Side-chain substitutions in a minibinder against an AraC family transcriptional regulator

This site on an AraC family transcriptional regulator from Bacillota mixes aromatic and aliphatic side chains with charged groups and polar loops. A binder must cover the nonpolar surface while leaving each polar group with either a partner or access to water. The starting design is a helical minibinder of 89 residues. All structures here are models, and all outcomes are predicted from them rather than measured.

Target sequence: MTWVESLQKAIDYMEEHLLDSLSIDNIAKQANVSVFHFQRTFAILTDTTVGEYIRRRRLTLAAEELSRTDEKVIDLAYKYGYDTPEAFTKAFRRQHGISPSEVRKGKGKLQSYNRLTIQVSLKGVEPVKYSIVEKEAFQVVGIKREYSVMNNENLIEIPKLWEEVNSNGTARLLNQLNNGPVKGVLGVCVDKSDTDSRKIDYWIAAAHEGEQPEKLLHLEIPASKWAVFEVNGPMPEAMQKTWERIFSEWFPSSGYRHAGTPELEVYPDDDAYQDDYYSEIWIPVK

Starting binder sequence: MTYLEELFEEEDSLPEEERRQLTTLLKAMIQAGMSKGLTYEEGQEAFSQPEVRRLFAEFMERIGEGDPEEIGEEFKRAMMRFIVRWRAQ

Predicted complex (target, then binder):
């Protein structure tokens, strides 16, 4: 059961028992976490406390019942957990800005605090297109640069590297050297978590079999199963947007796990600035 | 004691401004774990990794000098990438 599901169970339990005696121990038990962890996580995510959430929900429901029925204010005060009608009226006015009797006269506006639903965000309305391929290990040749993932350095600086290699003939050389199993000029993302988790090596390379050219570095890409994602649109925006969708939408809903080996951006040919440019992201999965 | 527990306890002892900064990064970290479908236990383990402790400390230094919303979103993205790779082990 995911963390989201566990917390939602606790919220649903509170909603089903709003008019009952609620204990924080029983609420946290629904989420399978300690009281301390539940209260702190709830506060961080919602900017309110469990007690305040319950209070706001009770007073919201009380206002609805006042509007819908002829129940006496005194009876509603006790029903919604108040010791006296005066305490109820004070709390009700604090939340809604008007008294219970004013609500019955059709005066003013009410503040509705609705049931909480924990959402990862409703992303993925458009499907993510992908396919699965398997490749044996292969070699790439190219250049590399080290980038920080801090301060969006990689997002800002990597496009500048592509401008450089496109303008100085390096990309043309890589296209000529490309004789390996993956067609195109590749952006290769190599995680450096073994030495520095804040840094990556980014390669601009081509799959190449045979003798390594003297002025280029080489890297072996391990054998892997690959999730291959279509990217449509002008660079770098289309590529960056697709990366975000893969990690925020596709991975959370898929049964695949990242293999921990290098990732690829595949630029098969042509002007990457065209509105209909086709490229790919290759993610190693297991 | 897990790193998340350490951070929860540290929050209580901080001045208001630092507390707000810590809460912003904690929220981003928890949201990243939730976005990746972690269980509670997986989150406790993942967030206790040395890489996360170092990353959190660095972002705490930065958030005092920059736009908290932008830095929080950047930290969230860094955490999401870490979680994906961590699960691959």
């Amino acid at each position: 059961m995911t963390w989201v599901e566990s917390l939602q169970k606790a919220i649903d339990y509170m909603e089903e028992h709003l008019l009952d005696s609620l204990s924080i121990d029983n609420i946290a038990k629904q989420a399978n976490v300690s009281v301390f962890h539940f209260q702190r996580t709830f506060a961080i995510l919602t900017d309110t406390t469990v007690g305040e959430y319950i209070r706001r929900r009770r007073l919201t429901l009380a206002a609805e019942e006042l509007s819908r029925t002829d129940e006496k204010v005194i009876d509603l005060a006790y029903k919604y957990g108040y010791d006296t009608p005066e305490a109820f009226t004070k709390a009700f006015r604090r939340q809604h800005g008007i008294s219970p009797s004013e609500v019955r006269k059709g005066k003013g506006k009410l503040q509705s605090y609705n049931r909480l639903t924990i959402q990862v965000s409703l992303k993925g309305v458009e499907p993510v297109k992908y396919s699965i391929v398997e490749k044996e290990a292969f070699q790439v040749v190219g250049i590399k640069r080290e980038y920080s993932v801090m301060n969006n350095e990689n997002l800002i600086e990597i496009p500048k590297l592509w401008e450089e290699v496109n303008s100085n003939g390096t990309a043309r050389l890589l296209n000529q050297l490309n004789n390996g199993p993956v067609k195109g000029v590749l952006g290769v993302c190599v995680d450096k978590s073994d030495t520095d988790s804040r840094k990556i090596d980014y390669w601009i390379a081509a799959a190449h079999e045979g003798e390594q050219p003297e002025k280029l570095l080489h890297l072996e890409i391990p054998a892997s199963k690959w999730a291959v994602f279509e990217v449509n649109g002008p660079m770098p925006e289309a590529m960056q947007k697709t990366w975000e969708r893969i990690f925020s939408e596709w991975f959370p809903s898929s049964g695949y796990r990242h293999a921990g080996t290098p990732e690829l951006e595949v630029y098969p040919d042509d002007d990457a600035y065209q509105d209909d440019y086709y490229s790919e992201i290759w993610i190693p999965v297991k | 004691m897990t790193y998340l527990e350490e951070l929860f306890e540290e929050e209580d002892s901080l001045p208001e401004e630092e507390r707000r900064q810590l809460t912003t990064l904690l929220k981003a970290m928890i949201q990243a774990g939730m976005s990746k479908g972690l269980t509670y236990e997986e989150g406790q383990e993942a967030f206790s990794q040395p890489e996360v402790r170092r990353l959190f400390a660095e972002f705490m230094e930065r958030i005092g000098e920059g736009d908290p919303e932008e830095i929080g979103e950047e930290f969230k993205r860094a955490m999401m990438r870490f979680i994906v790779r961590w699960r691959a082990q």

At the start, the binder's first three helices gather around target W3, H37, R40 and I44. Its fourth and fifth helices reach the target loop containing M150, and the fifth also meets target F247 and F251. Substitutions always refer to the binder. Each variant is built on and compared with the current lead, initially the starting design.

E11K+Y40R replaces a glutamate in helix 1 that forms a salt bridge with target R40, and a tyrosine in helix 3 that lies against target W3, V33 and H37 and hydrogen-bonds to that histidine. The pair is predicted to be severely damaging and is dropped. The model cannot place this variant reliably, so its contacts are unknown. Repulsion from target R40 and loss of aromatic packing are both plausible causes.

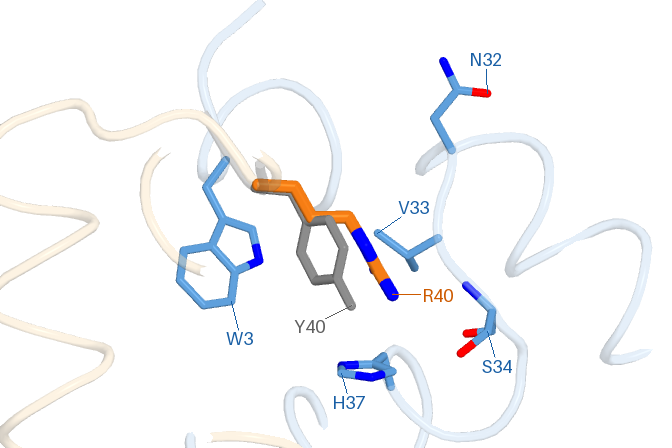
Y40R, overlaid on the earlier design's pose near target W3, V33 and H37, with the old side chain gray, the new one orange and target residues blue. Dashes in these pictures mark polar contacts in a single prediction; the description keeps to bonds found in a majority of the models.

In F8R+S35V, the original phenylalanine of helix 1 rests against target F36, H37, R40 and I44, whereas the serine of helix 2 only grazes target V120. The variant comes out behind in the prediction and is not kept. No dependable binding geometry emerges. Exchanging a well-packed ring for a positive charge beside target R40 seems the likelier problem, although the valine may contribute.

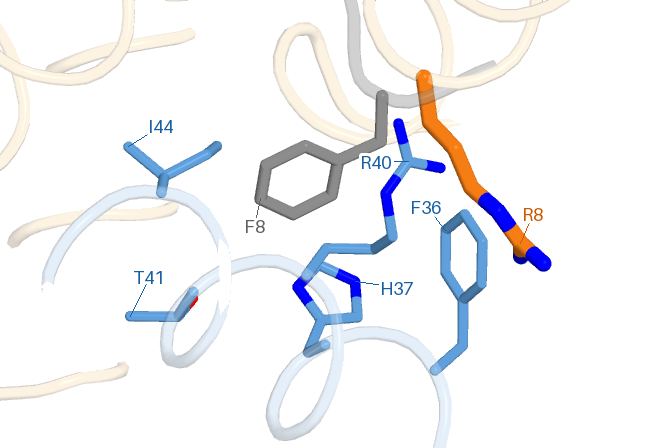
F8R, overlaid on the earlier design's pose, with target F36, H37, R40 and I44.

T39L+R87W alters a loop threonine at the edge of target M1, T2 and W3, and a helix 5 arginine whose backbone hydrogen-bonds to target R257. It ranks worse, leaving the starting design as the current lead. Its placement is again uncertain, so contacts cannot show whether either larger, more hydrophobic side chain is poorly accommodated.

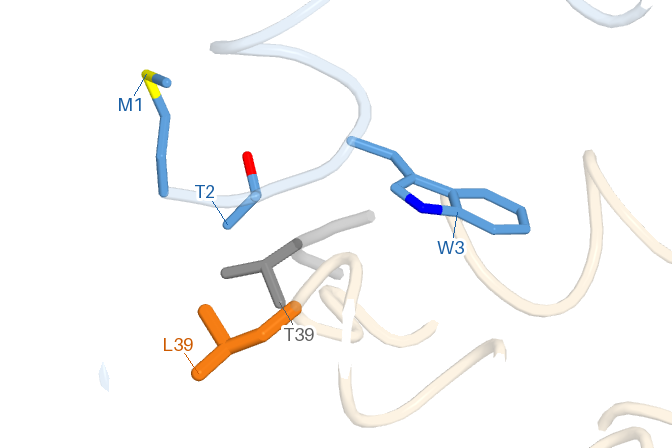
T39L beside target M1, T2 and W3.

E9R+E51A removes two carboxylates, one in helix 1 that brushes target F36 and R40, and one in helix 4 with no persistent target contact. The combination is computed to be favorable and becomes the current lead. Binder R9 now packs against target F36 and binder A51 lightly meets target S197, while binder E5 loses its hydrogen bond and packing with target H37 in this model. Arginine's long chain and flat cationic end suit an aromatic neighbor, which may explain the gain, but neither substitution is tested alone.

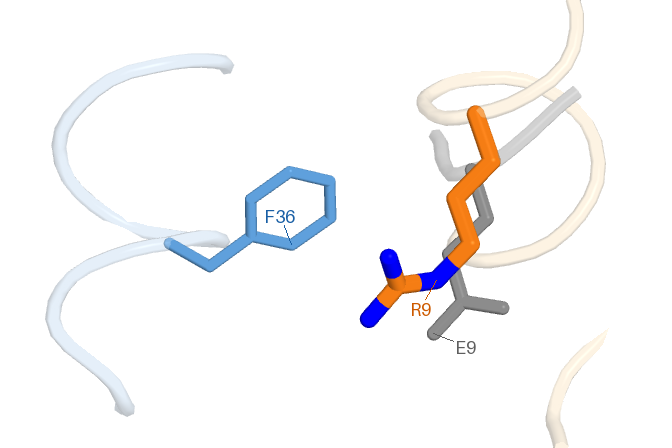
E9R beside target F36.

K36Q changes a helix 2 lysine that hydrogen-bonds to the backbone of target F247. This variant comes out far ahead in the prediction and is carried forward. Glutamine makes the same backbone contact, so the contacts alone do not explain the large gain. One possibility is that a neutral amide supplies the bond without the cost of stripping water from a charge near target F247 and F251.

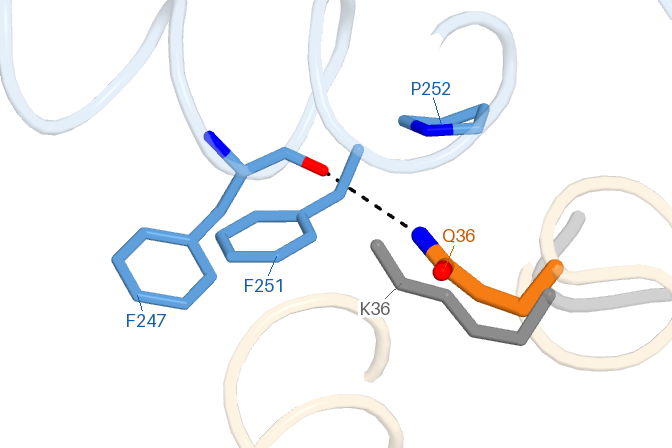
K36Q with target F247, F251 and P252.

Y40F+R54E removes the hydroxyl from the tyrosine that packs with target W3, V33 and H37 and hydrogen-bonds to the last of these. It also reverses the charge of a helix 4 arginine bonded to the backbone of target D196. The pair is predicted to be advantageous, and both substitutions join the current lead. Binder F40 keeps the packing without the hydrogen bond, and binder E54 lies against target R198 in a salt bridge. Elsewhere, binder R85 loses its packing and salt bridge with target D191. The new charge pair, a less polar ring, or both could account for the improvement.

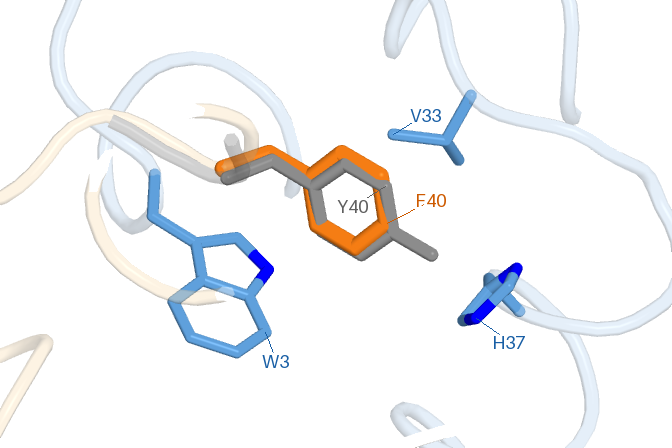
Y40F with target W3, V33 and H37.

M34L places a branched side chain in helix 2, where methionine fits against target W3, V4, L7 and L45. The substitution is predicted to be tolerated, with no clear gain, and the current lead stands. Leucine touches the same residues, while binder I30 gains contact with target L45 and binder R85 regains its salt bridge to target D191. This hydrophobic patch appears to accept either of these similarly sized side chains.

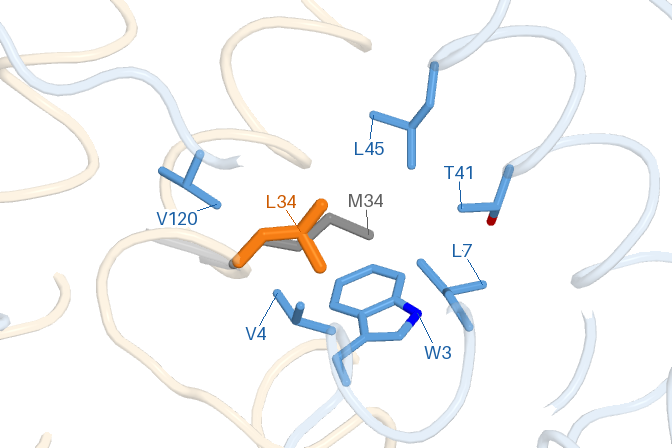
M34L among target W3, V4, L7 and L45.

K27R exchanges one positive side chain for another at a helix 2 position that rests on target I44. The ranking is essentially unchanged, so lysine stays. Arginine preserves the packing and adds a hydrogen bond to the backbone of target I44 and a salt bridge with target D47. Binder I30 gains target L45, but binder M34 loses target L7. The added polar bonds may do little more than replace interactions with water.

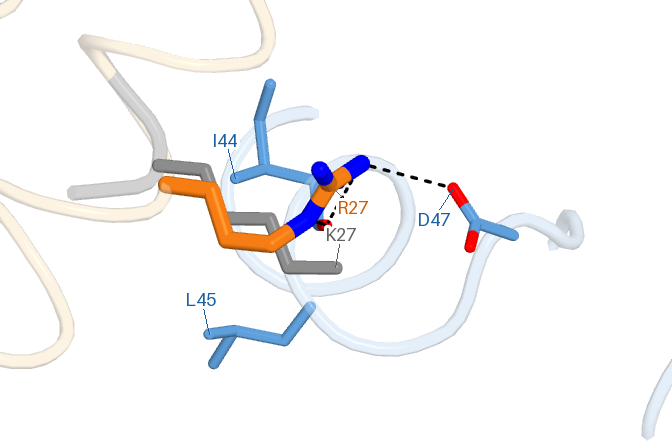
K27R with target I44, L45 and D47.

R9K+M34F changes both the arginine lying on target F36 and the methionine among target W3, V4, L7 and L45. The result is computed to be unfavorable, and neither substitution is retained. Both new residues keep those partners, and the phenylalanine also reaches target I118, while binder E54 comes close to the like charge of target D196. A rigid ring may fit less well than methionine or leucine, or lysine may cover the target's aromatic ring less effectively than arginine.

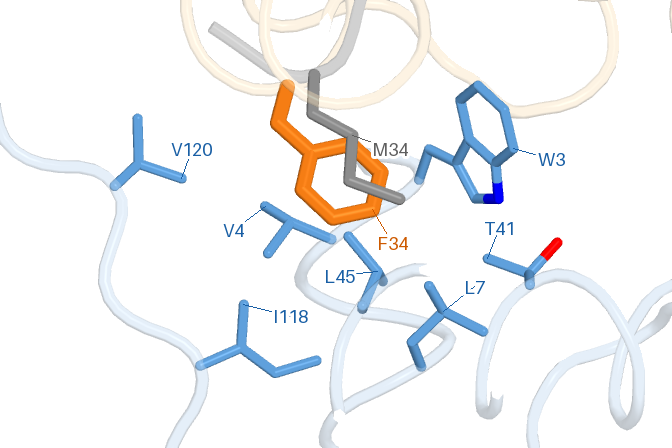
M34F among target W3, V4, L7, L45 and I118.

F59Y+A78V enlarges residues in helices 4 and 5, neither of which consistently touches the target in the current lead. It comes out level in the prediction and is set aside. Binder Y59 packs against target M150, and binder V78 skims target V149. The hydrogen bond from binder E58 to target N151 gives way to one from binder R62, and binder R85 picks up contact with target D191. These rearrangements may roughly offset one another.

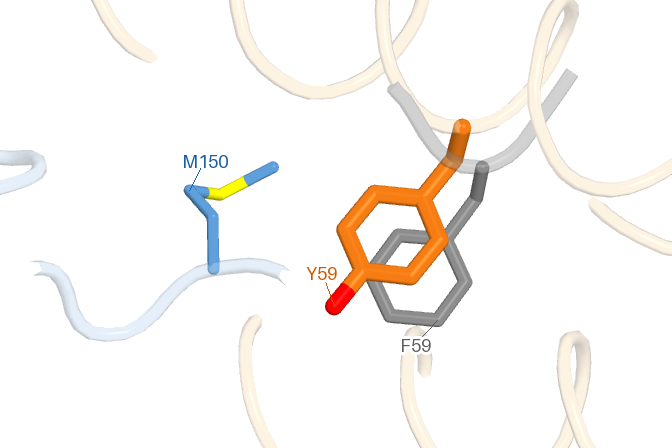
F59Y beside target M150.

G37S+F40Y adds a side chain to a loop glycine in light contact with target T2, and restores the hydroxyl on the ring facing target W3, V33 and H37. This variant ranks worse and is discarded. Serine remains a marginal contact, tyrosine recovers the hydrogen bond to target H37, and binder I30 meets target L45. Together with Y40F+R54E, this suggests that the hydrogen bond may not repay the cost of partly burying a hydroxyl. However, losing glycine's backbone freedom could also explain the decline.

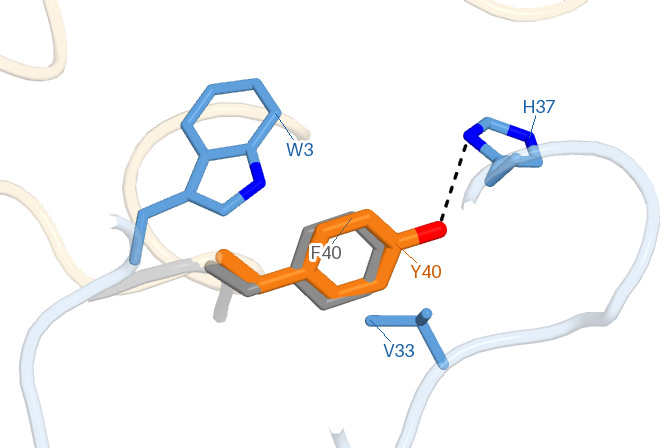
F40Y with target W3, V33 and H37.

M34L+F59Y combines changes to the methionine on the patch around target W3 and to a helix 4 phenylalanine without a regular target partner. The pair is computed to be neutral, and the current lead is retained. Leucine keeps methionine's contacts, binder I30 again reaches target L45, and binder E73 forms a salt bridge with target K123. Here the tyrosine makes no lasting contact, suggesting that its earlier packing on target M150 is easily lost.

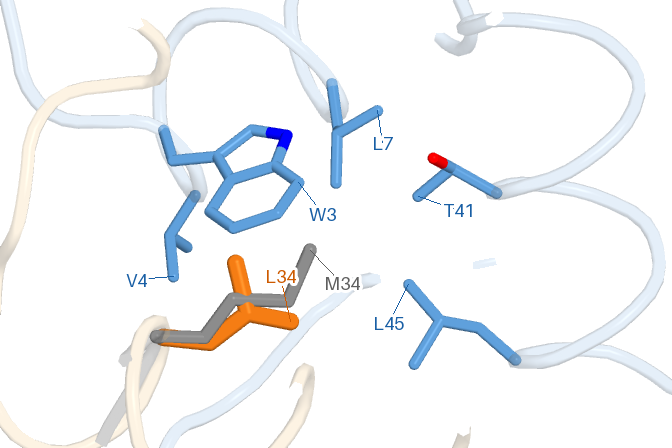
M34L with target W3, V4, L7, T41 and L45.

M34L+R87L pairs the same methionine replacement with removal of a helix 5 arginine that now sits near the positive charge of target R257. It ranks about the same and is not adopted. Binder L34 preserves the hydrophobic contacts, with binder I30 again meeting target L45, and binder L87 only grazes target R257. The apparent repulsion probably costs little, perhaps because water screens it.

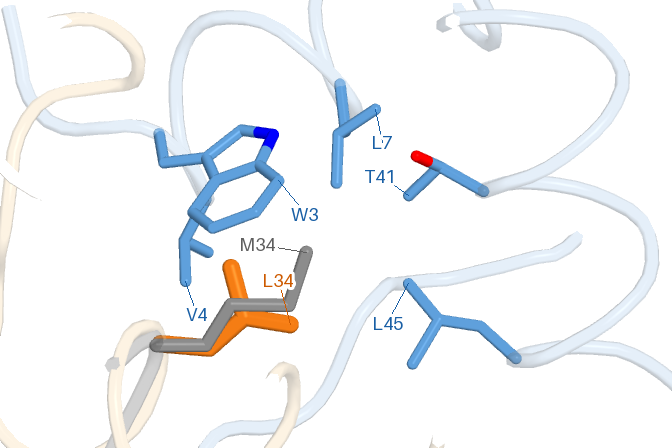
M34L against target W3, V4, L7 and L45.

T39S removes a methyl group from the loop threonine bordering target M1, T2 and W3. It is predicted to be tolerated without benefit, so threonine remains. Serine keeps the same light contacts, and binder E54 approaches the negative charge of target D196. The methyl group appears dispensable, whereas the effect of a larger residue remains unresolved because T39L appears only with R87W.

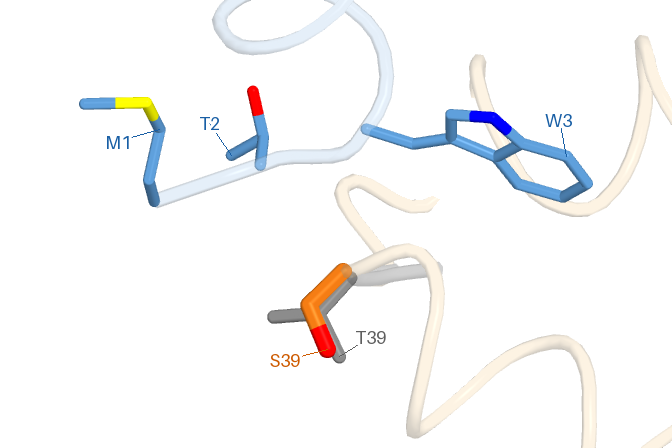
T39S beside target M1, T2 and W3.

The best design overall is E9R+K36Q+Y40F+E51A+R54E, which ranks far better than the start and has a confidently predicted interface.

Final binder sequence: MTYLEELFREEDSLPEEERRQLTTLLKAMIQAGMSQGLTFEEGQEAFSQPAVRELFAEFMERIGEGDPEEIGEEFKRAMMRFIVRWRAQ

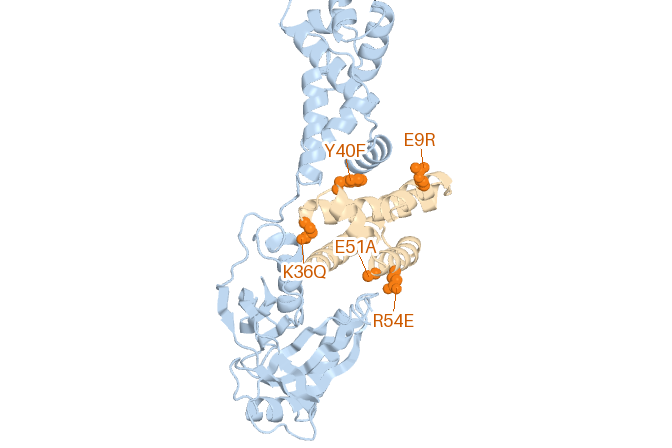
The whole final complex, with the target pale blue, the binder pale orange and side chains that differ from the start as orange spheres.

The predictions favor a binder that covers target W3, I44 and their neighbors with nonpolar side chains, here binder L4, F8, L26, I30, M34, F40 and F47, while the backbone of binder L38 hydrogen-bonds to that of target W3. Binder position 34 accepts methionine or leucine. At the patch around target F247 and F251, binder V84 supplies packing, and a neutral glutamine in place of lysine at binder position 36 gives the clearest individual gain. The favored designs also pair binder E11 and D12 with target R40, binder E54 with target R198, and binder R9 with target F36, although the support for binder R9, F40 and E54 comes only from paired substitutions.

With the same caution about pairs, the predictions disfavor positive charges in place of the rings at binder positions 8 and 40 or the acid at 11, and possibly an aromatic ring at 34, serine at 37, or added bulk at 39 or 87. Extra hydrogen bonds and salt bridges do not reliably improve predicted binding, and are a poor reason on their own to make a substitution.